Side-chain edits at the interface between a nanobody and a PadR N-terminal domain

The site considered here poses a mixed chemical problem. Arginines and a lysine offer positive charge, acidic residues sit close by, and between them lie leucines, a proline and a tyrosine that offer nonpolar surface. A binder must answer each patch with a suitable side chain without letting one contact spoil its neighbour. The target is the N-terminal domain of a bacterial PadR-family transcription regulator, and the binder is a nanobody. Nothing here is measured at the bench: the structures are modelled, and each effect is judged from a structure prediction model's own confidence in the interface. Numbering runs sequentially along each chain as shown.

Target sequence: MTQSQLDKIRLELRRGVLVLAVLASLKEAHYGYSLRKQLNDNGIEIDEGTLYPLIRRLAEQGLLDSEWQQGEGRERRYYQLSASGHSLLGQLTDEWQQLNGALSNLLGVKPEETA

Starting nanobody: QVQLVESGGGLVQAGGTLKLSCAASGSISDNAEMAWYRQAPGKQRELVASIFLEIFIKYADSVKGRFTISKDNAENTLYLRMNSLKPEDTAVYYCKATFESEGYSIDYWGQGTQVTVSS

This is the structural model for those sequences.
């Protein structure tokens, strides 16, 4: 397996949590740049070519609300979870927790303390 | 910067199957929105299928149930599996990748591959 193929497999692993990460961040209102910055700062690296189409599709499905607000020195379109978005976030969080537990068992590692 | 190269086209009898491939190169995101379009002689280029994050999949009504779009991120390759082909499916098939940012988008197109369905 080449290094390029390994990098692709690693990206596939990280892709599986992108929707969850975006929804989790949008519990608070964000505009595109601030959302991308927050995700990157938390170790979820995402480029514009992925983030903006994802935001648009989530909004089109009614999972995000948006409005224009003053932000970071100019007017920007802010997004945050709709009621349906909060519901999906809860469902995906439950799914992630089940997967995390299952993978930890298979790998023989213990999850970090939950306190 | 992004190059898309289609392959897998050819001549096939009605009812047959083809699998198109689109190899992507350059600095395209593994998560980019990708699509297949087609253009028959004398007609406008039309969307056939699109895929984004393997979650948001769309098909033209004329191909729904017969065609399947998929992506292999490890090989950076987009596929279109075409079953139950009809003469009406005869066209040049193009691969498209879309980069979208706040307020703008940029499309990258391949050169196309010919599909001919004989009756």
């Amino acid at each position: 397996m080449t290094q390029s193929q390994l990098d692709k497999i690693r990206l596939e692993l990280r892709r599986g949590v992108l929707v969850l990460a975006v929804l989790a961040s949008l519990k608070e209102a964000h505009y595109g740049y601030s959302l991308r910055k927050q995700l990157n700062d938390n170790g979820i690296e995402i480029d514009e070519g992925t983030l903006y189409p994802l935001i648009r599709r989530l909004a089109e499905q009614g999972l995000l609300d948006s409005e224009w607000q003053q932000g970071e020195g100019r007017e920007r379109r802010y997004y945050q979870l709709s009621a349906s978005g909060h519901s999906l976030l809860g469902q995906l969080t439950d799914e992630w927790q089940q997967l995390n537990g299952a993978l930890s068992n298979l790998l023989g590692v213990k999850p970090e303390e939950t306190a | 910067q992004v190059q898309l190269v289609e392959s897998g086209g050819g001549l096939v009898q009605a009812g047959g199957t083809l699998k198109l491939s689109c190899a992507a190169s350059g600095s395209i995101s593994d998560n980019a929105e990708m699509a297949w379009y087609r253009q028959a002689p004398g007609k406008q280029r039309e969307l056939v299928a699109s895929i984004f994050l393997e979650i948001f999949i769309k098909y033209a009504d004329s191909v729904k149930g017969r065609f399947t779009i998929s992506k292999d991120n490890a090989e950076n390759t987009l596929y279109l599996r075409m079953n139950s082909l009809k003469p009406e499916d005869t066209a040049v098939y193009y691969c498209k990748a879309t980069f979208e940012s706040e307020g703008y988008s940029i499309d990258y197109w391949g050169q196309g591959t010919q599909v001919t369905v004989s009756s």

On the target, the helices supply K8, E12, R15, L18, Y52, P53, L54, R56, R57 and Q61, while D47 lies in a loop. In the starting model, binder CDR1 places E33 against R56 and R57, CDR2 sets F52 and F56 on the nonpolar surface around L54, and CDR3 directs E100 to R56. Each trial below edits the incumbent, the best design so far.

1. Trial 1 makes the edit S29H in CDR1. The variant is about as good a predicted binder as the incumbent, which stays in place. The binder's S29 hydrogen-bonds to the target's D47, and H29 makes no lasting contact with the target. The lost bond therefore seems to contribute little to the prediction, perhaps because it is a single polar contact at the edge of a much larger interface.

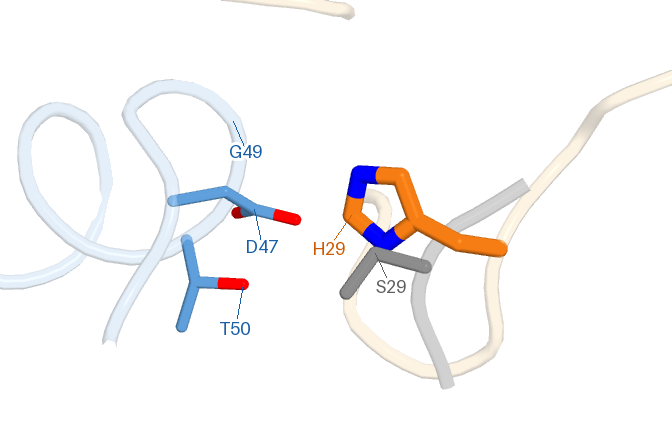
Close-up of S29H, with the old side chain in gray, the new one in orange and target residues D47, G49 and T50 in blue. Here and below, any dashes link polar atoms that lie close in one sampled model; only those that persist from model to model count as bonds in the text.

2. Trial 2 combines F52T in CDR2 with F99S in CDR3. The double variant is a poorer predicted binder, and the incumbent is kept. Before the edits, F52 lies against T50, P53, L54 and R57 of the target, while F99 only grazes G49. The variant's pose is too uncertain for its new contacts to be read. Both edits replace a large aromatic ring with a small polar side chain, so a loss of nonpolar contact is a likely cause, but the trial cannot divide the blame between them.

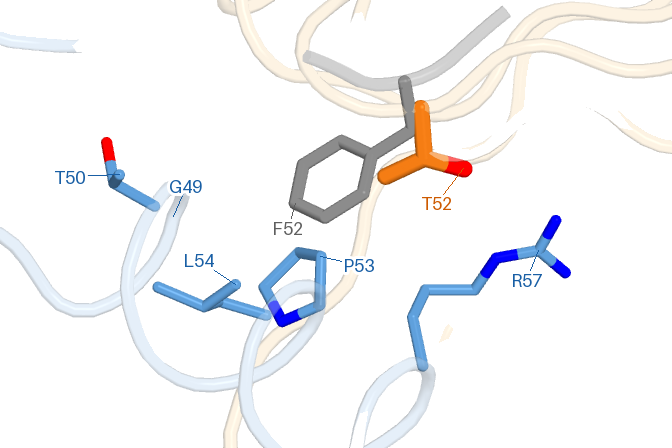
Close-up of F52T, with target residues G49, T50, P53, L54 and R57.

3. Trial 3 returns to position 52 alone, with F52L. The result is level with the incumbent as a predicted binder, and the incumbent remains. L52 keeps the contacts with the target's P53 and L54 but gives up those with T50 and R57. Elsewhere, the backbone of L53 gains a hydrogen bond to R15, and F56 reaches V19. Leucine is smaller than phenylalanine but still nonpolar, which may be enough for this patch.

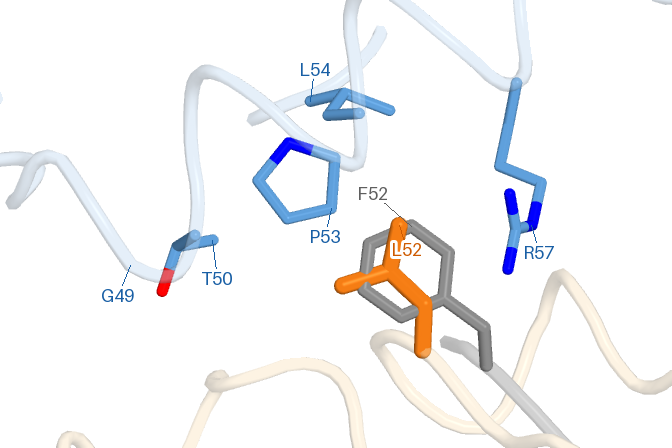
Close-up of F52L, with target residues G49, T50, P53, L54 and R57.

4. Trial 4 makes the edit E33Q in CDR1. The variant is a better predicted binder and becomes the incumbent. E33 forms salt bridges with the target's R56 and R57; Q33 has no charge, yet it hydrogen-bonds to both arginines and also lies against P53 and R57. A neutral, polar side chain may suit this mixed spot better than a full negative charge, though the contacts alone do not prove why.

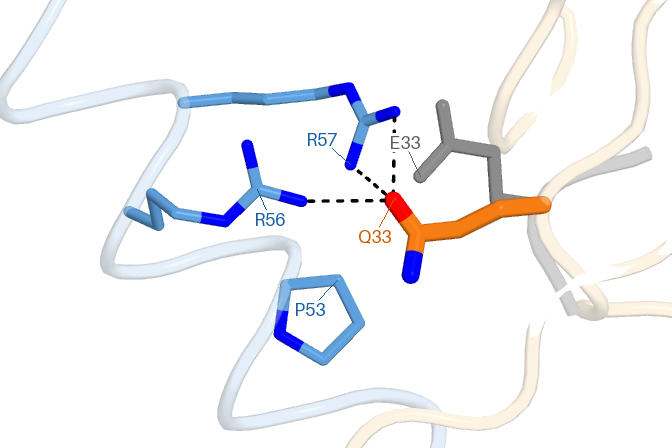
Close-up of E33Q, with target residues P53, R56 and R57.

5. Trial 5 pairs N31M in CDR1 with E100M in CDR3. The double variant is a far poorer predicted binder, so the incumbent is retained. In the incumbent, N31 hydrogen-bonds to the target's R15 and T50, and E100 forms a salt bridge with R56 while resting against P53. Methionine can supply neither the charge nor comparable hydrogen bonding, which may explain the fall. The new pose is unreliable, and the separate effects of the two edits remain unknown.

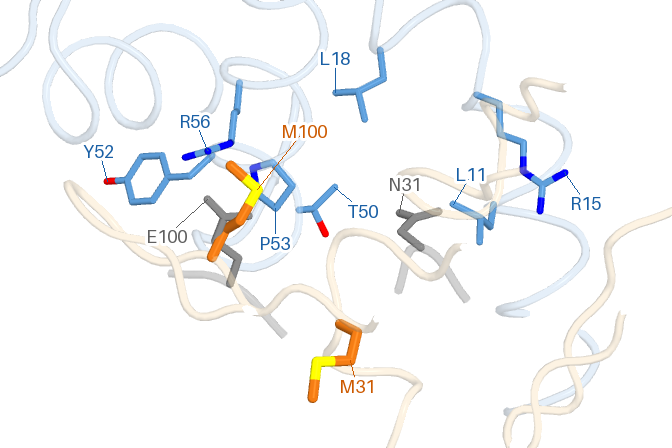
Close-up of E100M and N31M, with target residues L11, R15, L18, T50, Y52, P53 and R56.

6. Trial 6 joins F56W in CDR2 to S101T in CDR3. Together they give a better predicted binder, and the pair is carried forward in the new incumbent. F56 covers the target's L54, R57 and Q61; W56 keeps all three and adds L58. At position 101, the serine's hydrogen bond to E48 disappears, and the threonine has only slight contact with E48 and Y52. The larger aromatic surface of tryptophan is a plausible source of the gain, but the edits are not tested apart.

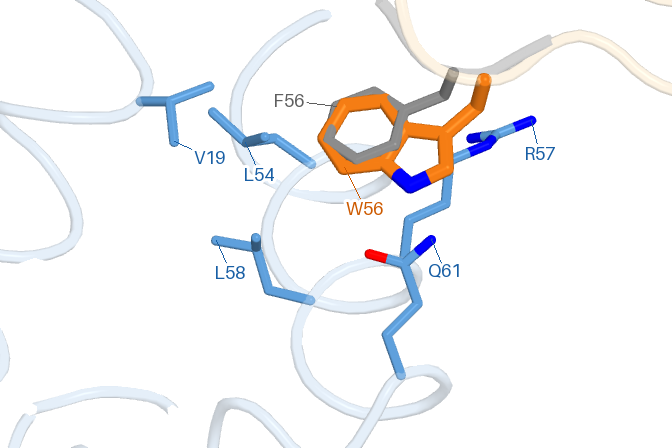
Close-up of F56W, with target residues V19, L54, R57, L58 and Q61.

7. Trial 7 makes the edit S29P in CDR1. The variant is a far poorer predicted binder, and the incumbent holds. S29 has only light contact with the target's D47 and T50, and P29 has no steady contact at all. The more telling change is that the whole binder adopts a different pose. Proline's ring stiffens the backbone, so the loop may no longer take the shape that the earlier pose needs.

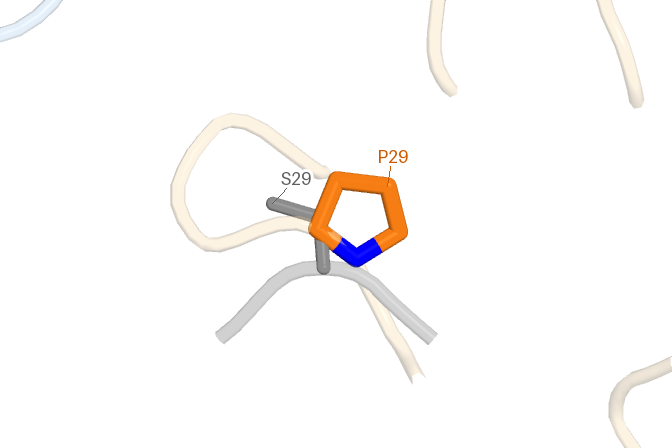
Close-up of S29P, with the old binder laid onto the new pose; no target residue is close enough to be drawn.

8. Trial 8 combines N31E in CDR1 with L53E in CDR2. The outcome is a far poorer predicted binder, and the incumbent stands. N31 hydrogen-bonds to the target's R15 and T50, while L53 lightly meets R15, L18 and L54. The edits add two negative charges, and the one at position 53 falls near leucines, a possible cost even with R15 nearby. With no dependable pose and no single-edit variant here, neither change can be held responsible.

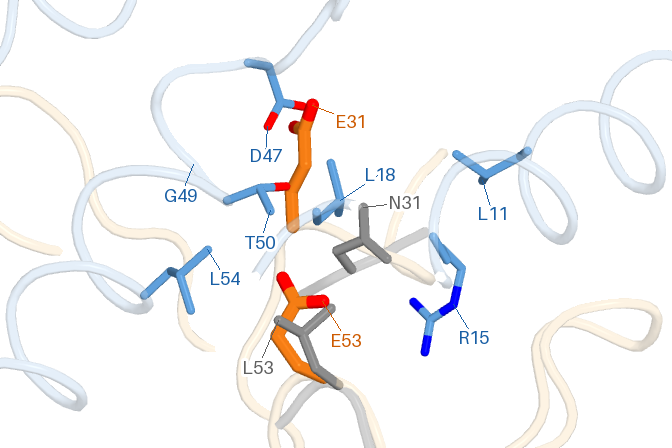
Close-up of N31E and L53E, with the variant laid onto the earlier design's pose and target residues L11, R15, L18, D47, G49, T50 and L54.

9. Trial 9 makes the edit L53W in CDR2. This is a far poorer predicted binder, and the incumbent is unchanged. Yet W53 makes more contact than L53 did, lying against the target's R15, L18, T50 and L54. The losses are elsewhere: N31 gives up its hydrogen bond to R15, and Q33 loses both its contact with P53 and its hydrogen bond to R56. The bulky ring probably gains its own surface at the expense of neighbouring contacts.

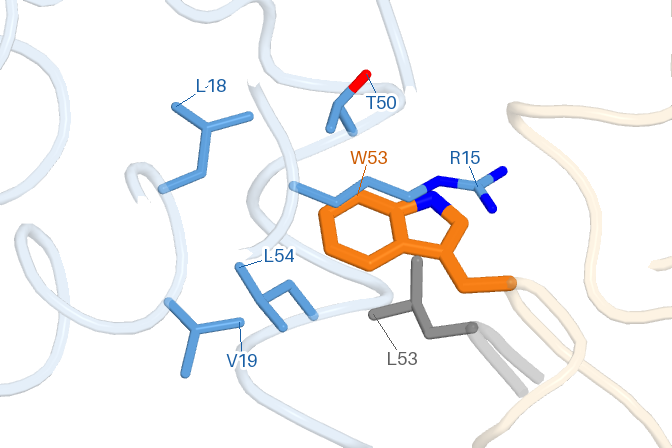
Close-up of L53W, with target residues R15, L18, V19, T50 and L54.

10. Trial 10 makes the edit I55L in CDR2. The variant and the incumbent are matched as predicted binders, so the incumbent stays. Both side chains make the same slight contact with the target's V19, and the only noted loss is E100's contact with P53. Isoleucine and leucine are equal in size and similarly nonpolar, which fits the lack of effect.

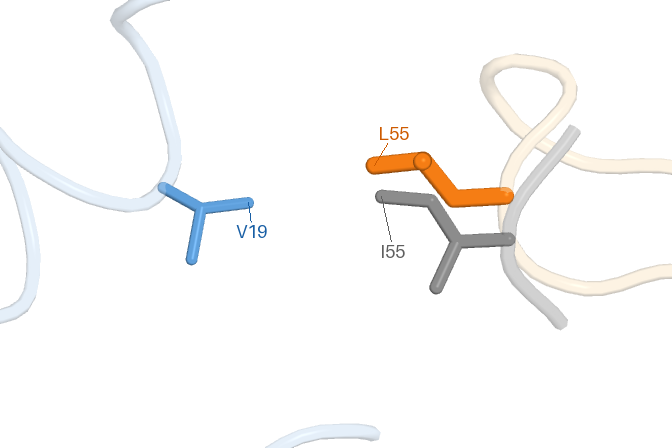
Close-up of I55L, with target residue V19.

11. Trial 11 makes the edit E54W in CDR2. The variant is a poorer predicted binder, and the incumbent is kept. E54 lightly touches the target's R15, whereas W54 lies broadly against it, and N31 joins it there. In exchange, Q33 loses contact with R57, and E100 loses its contact with the side of R56. Swapping a small acid for a large neutral ring removes a charge that complements R15, which may outweigh the added surface.

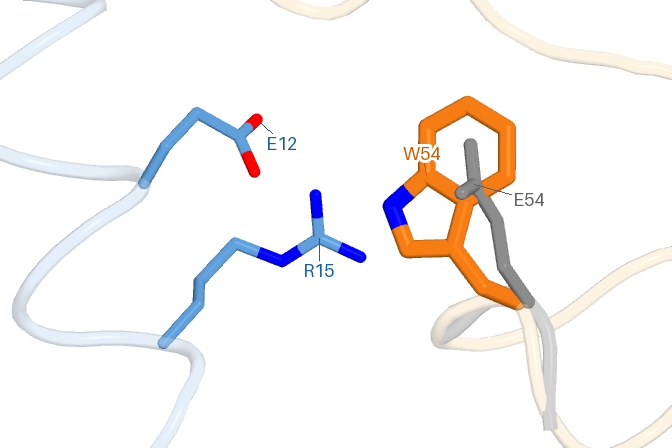
Close-up of E54W, with target residues E12 and R15.

12. Trial 12 makes the edit F99Y in CDR3. It yields a better predicted binder, which becomes the incumbent. F99 has no steady contact with the target, while Y99 settles against G49. The backbone of framework residue A74 also gains a hydrogen bond to K8, although E100 loses its contact with P53. Tyrosine keeps the aromatic ring and adds a polar hydroxyl, which may suit this partly exposed spot, but the contact changes are small and explain the gain only in part.

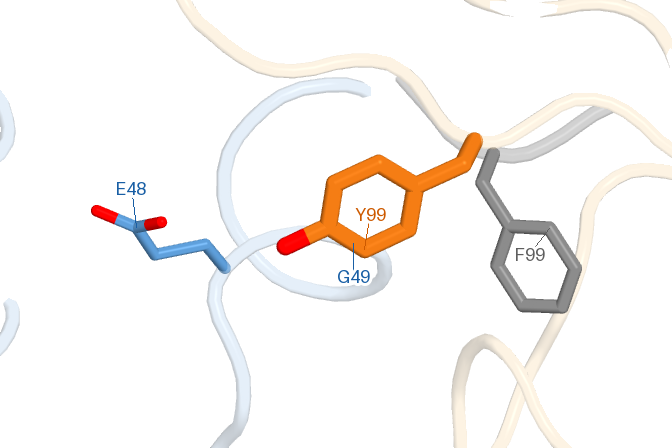
Close-up of F99Y, with target residues E48 and G49.

13. Trial 13 makes the edit L53F in CDR2. The variant is a poorer predicted binder, and the incumbent remains. L53 rests against the target's L54; F53 turns instead to R15 and L18. In CDR1, S29 leaves G49, and the backbone of D30 loses its hydrogen bond to D47, although the two acidic side chains also cease to crowd each other. As with tryptophan at this position, extra aromatic bulk seems to disturb more than it adds.

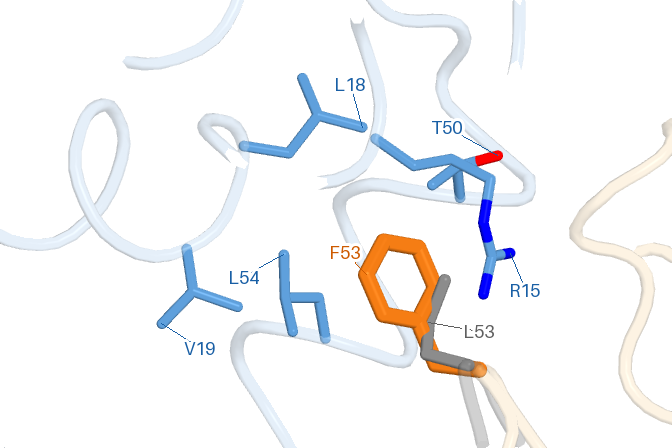
Close-up of L53F, with target residues R15, L18, V19, T50 and L54.

14. Trial 14 makes the edit W56Q in CDR2. The variant is a far poorer predicted binder, and the incumbent stays. W56 covers the target's L54, R57, L58 and Q61 and hydrogen-bonds to Q61. Glutamine is polar and much smaller, so it probably cannot replace that nonpolar cover. Its own contacts cannot be read from so uncertain a pose.

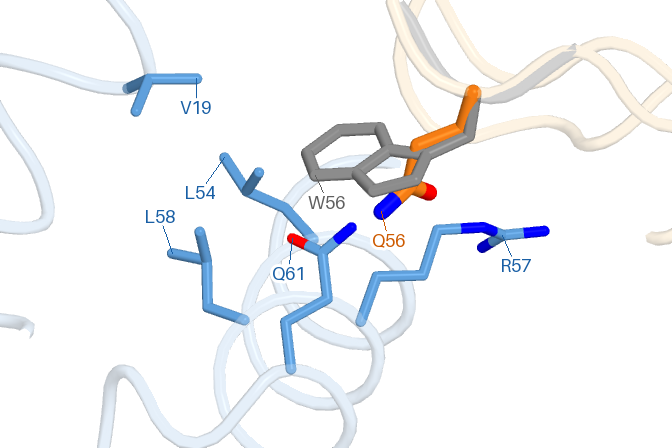
Close-up of W56Q, with the variant laid onto the earlier design's pose and target residues V19, L54, R57, L58 and Q61.

15. Trial 15 makes the edit E100L in CDR3. The outcome is a far poorer predicted binder, and the incumbent holds. E100 forms a salt bridge with the target's R56 and lies against Y52. Leucine is nonpolar and cannot answer the arginine's charge, the likeliest reason for the fall, although the variant's pose is not reliable enough to show what replaces the contact.

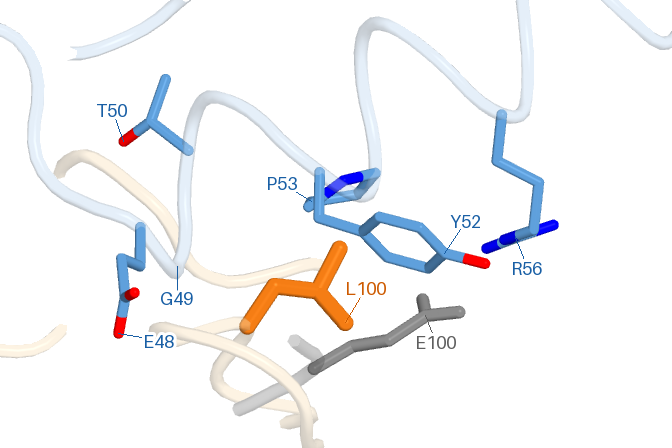
Close-up of E100L, with the variant laid onto the earlier design's pose and target residues E48, G49, T50, Y52, P53 and R56.

16. Trial 16 makes the edit F52Y in CDR2. The variant is a far poorer predicted binder, and the incumbent is not replaced. F52 lies against the target's T50, P53, L54 and R57. Tyrosine keeps the ring but adds a hydroxyl, and a polar group may be costly against this largely nonpolar patch. That reading agrees with the tolerance for leucine here, but the variant's pose is too uncertain to confirm it.

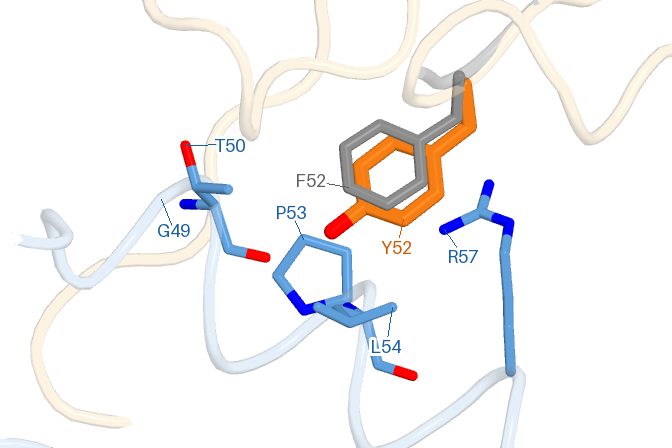
Close-up of F52Y, with the variant laid onto the earlier design's pose and target residues G49, T50, P53, L54 and R57.

The best design overall is the incumbent set in trial 12, which carries E33Q, F56W, S101T and F99Y. It is a far better predicted binder than the starting nanobody, and its interface is modelled with confidence.

Final nanobody: QVQLVESGGGLVQAGGTLKLSCAASGSISDNAQMAWYRQAPGKQRELVASIFLEIWIKYADSVKGRFTISKDNAENTLYLRMNSLKPEDTAVYYCKATYETEGYSIDYWGQGTQVTVSS

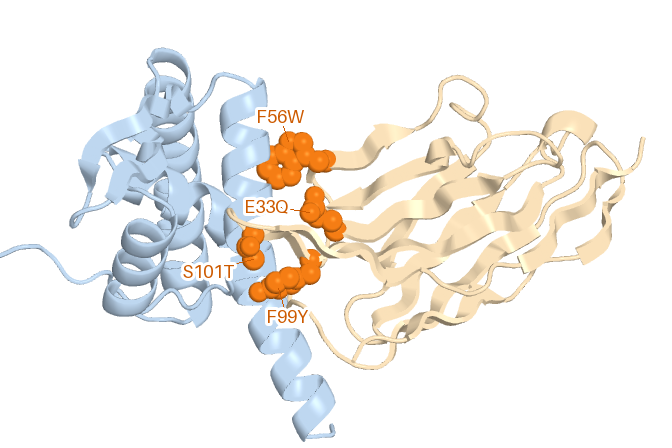
The whole final complex, with the target in pale blue, the binder in pale orange and the side chains that differ from the start as orange spheres.

What this target wants from a binder, as far as the predictions show, is nonpolar cover at its centre and well-placed polar groups around it. Position 52 favors a purely nonpolar side chain against P53 and L54: phenylalanine and leucine serve equally, while tyrosine does not. Position 56 favors a broad aromatic over L54, R57, L58 and Q61, and glutamine fails there; whether tryptophan itself beats phenylalanine is unsettled, because F56W came with S101T. Position 53 favors leucine, since both larger aromatics cost contacts elsewhere.

Around that core, charge needs care. Position 100 favors glutamate facing R56, and position 54 favors glutamate over tryptophan near R15. Position 33, however, favors neutral glutamine over glutamate, even beside two arginines. Position 99 favors tyrosine over phenylalanine. N31 appears useful for its hydrogen bonds to R15 and T50, but it was edited only alongside other residues, so its importance remains an inference. At position 29, histidine is tolerated and proline is best avoided. The broader lesson is to judge an edit by the whole interface: a larger side chain can gain contacts of its own and still make a poorer predicted binder.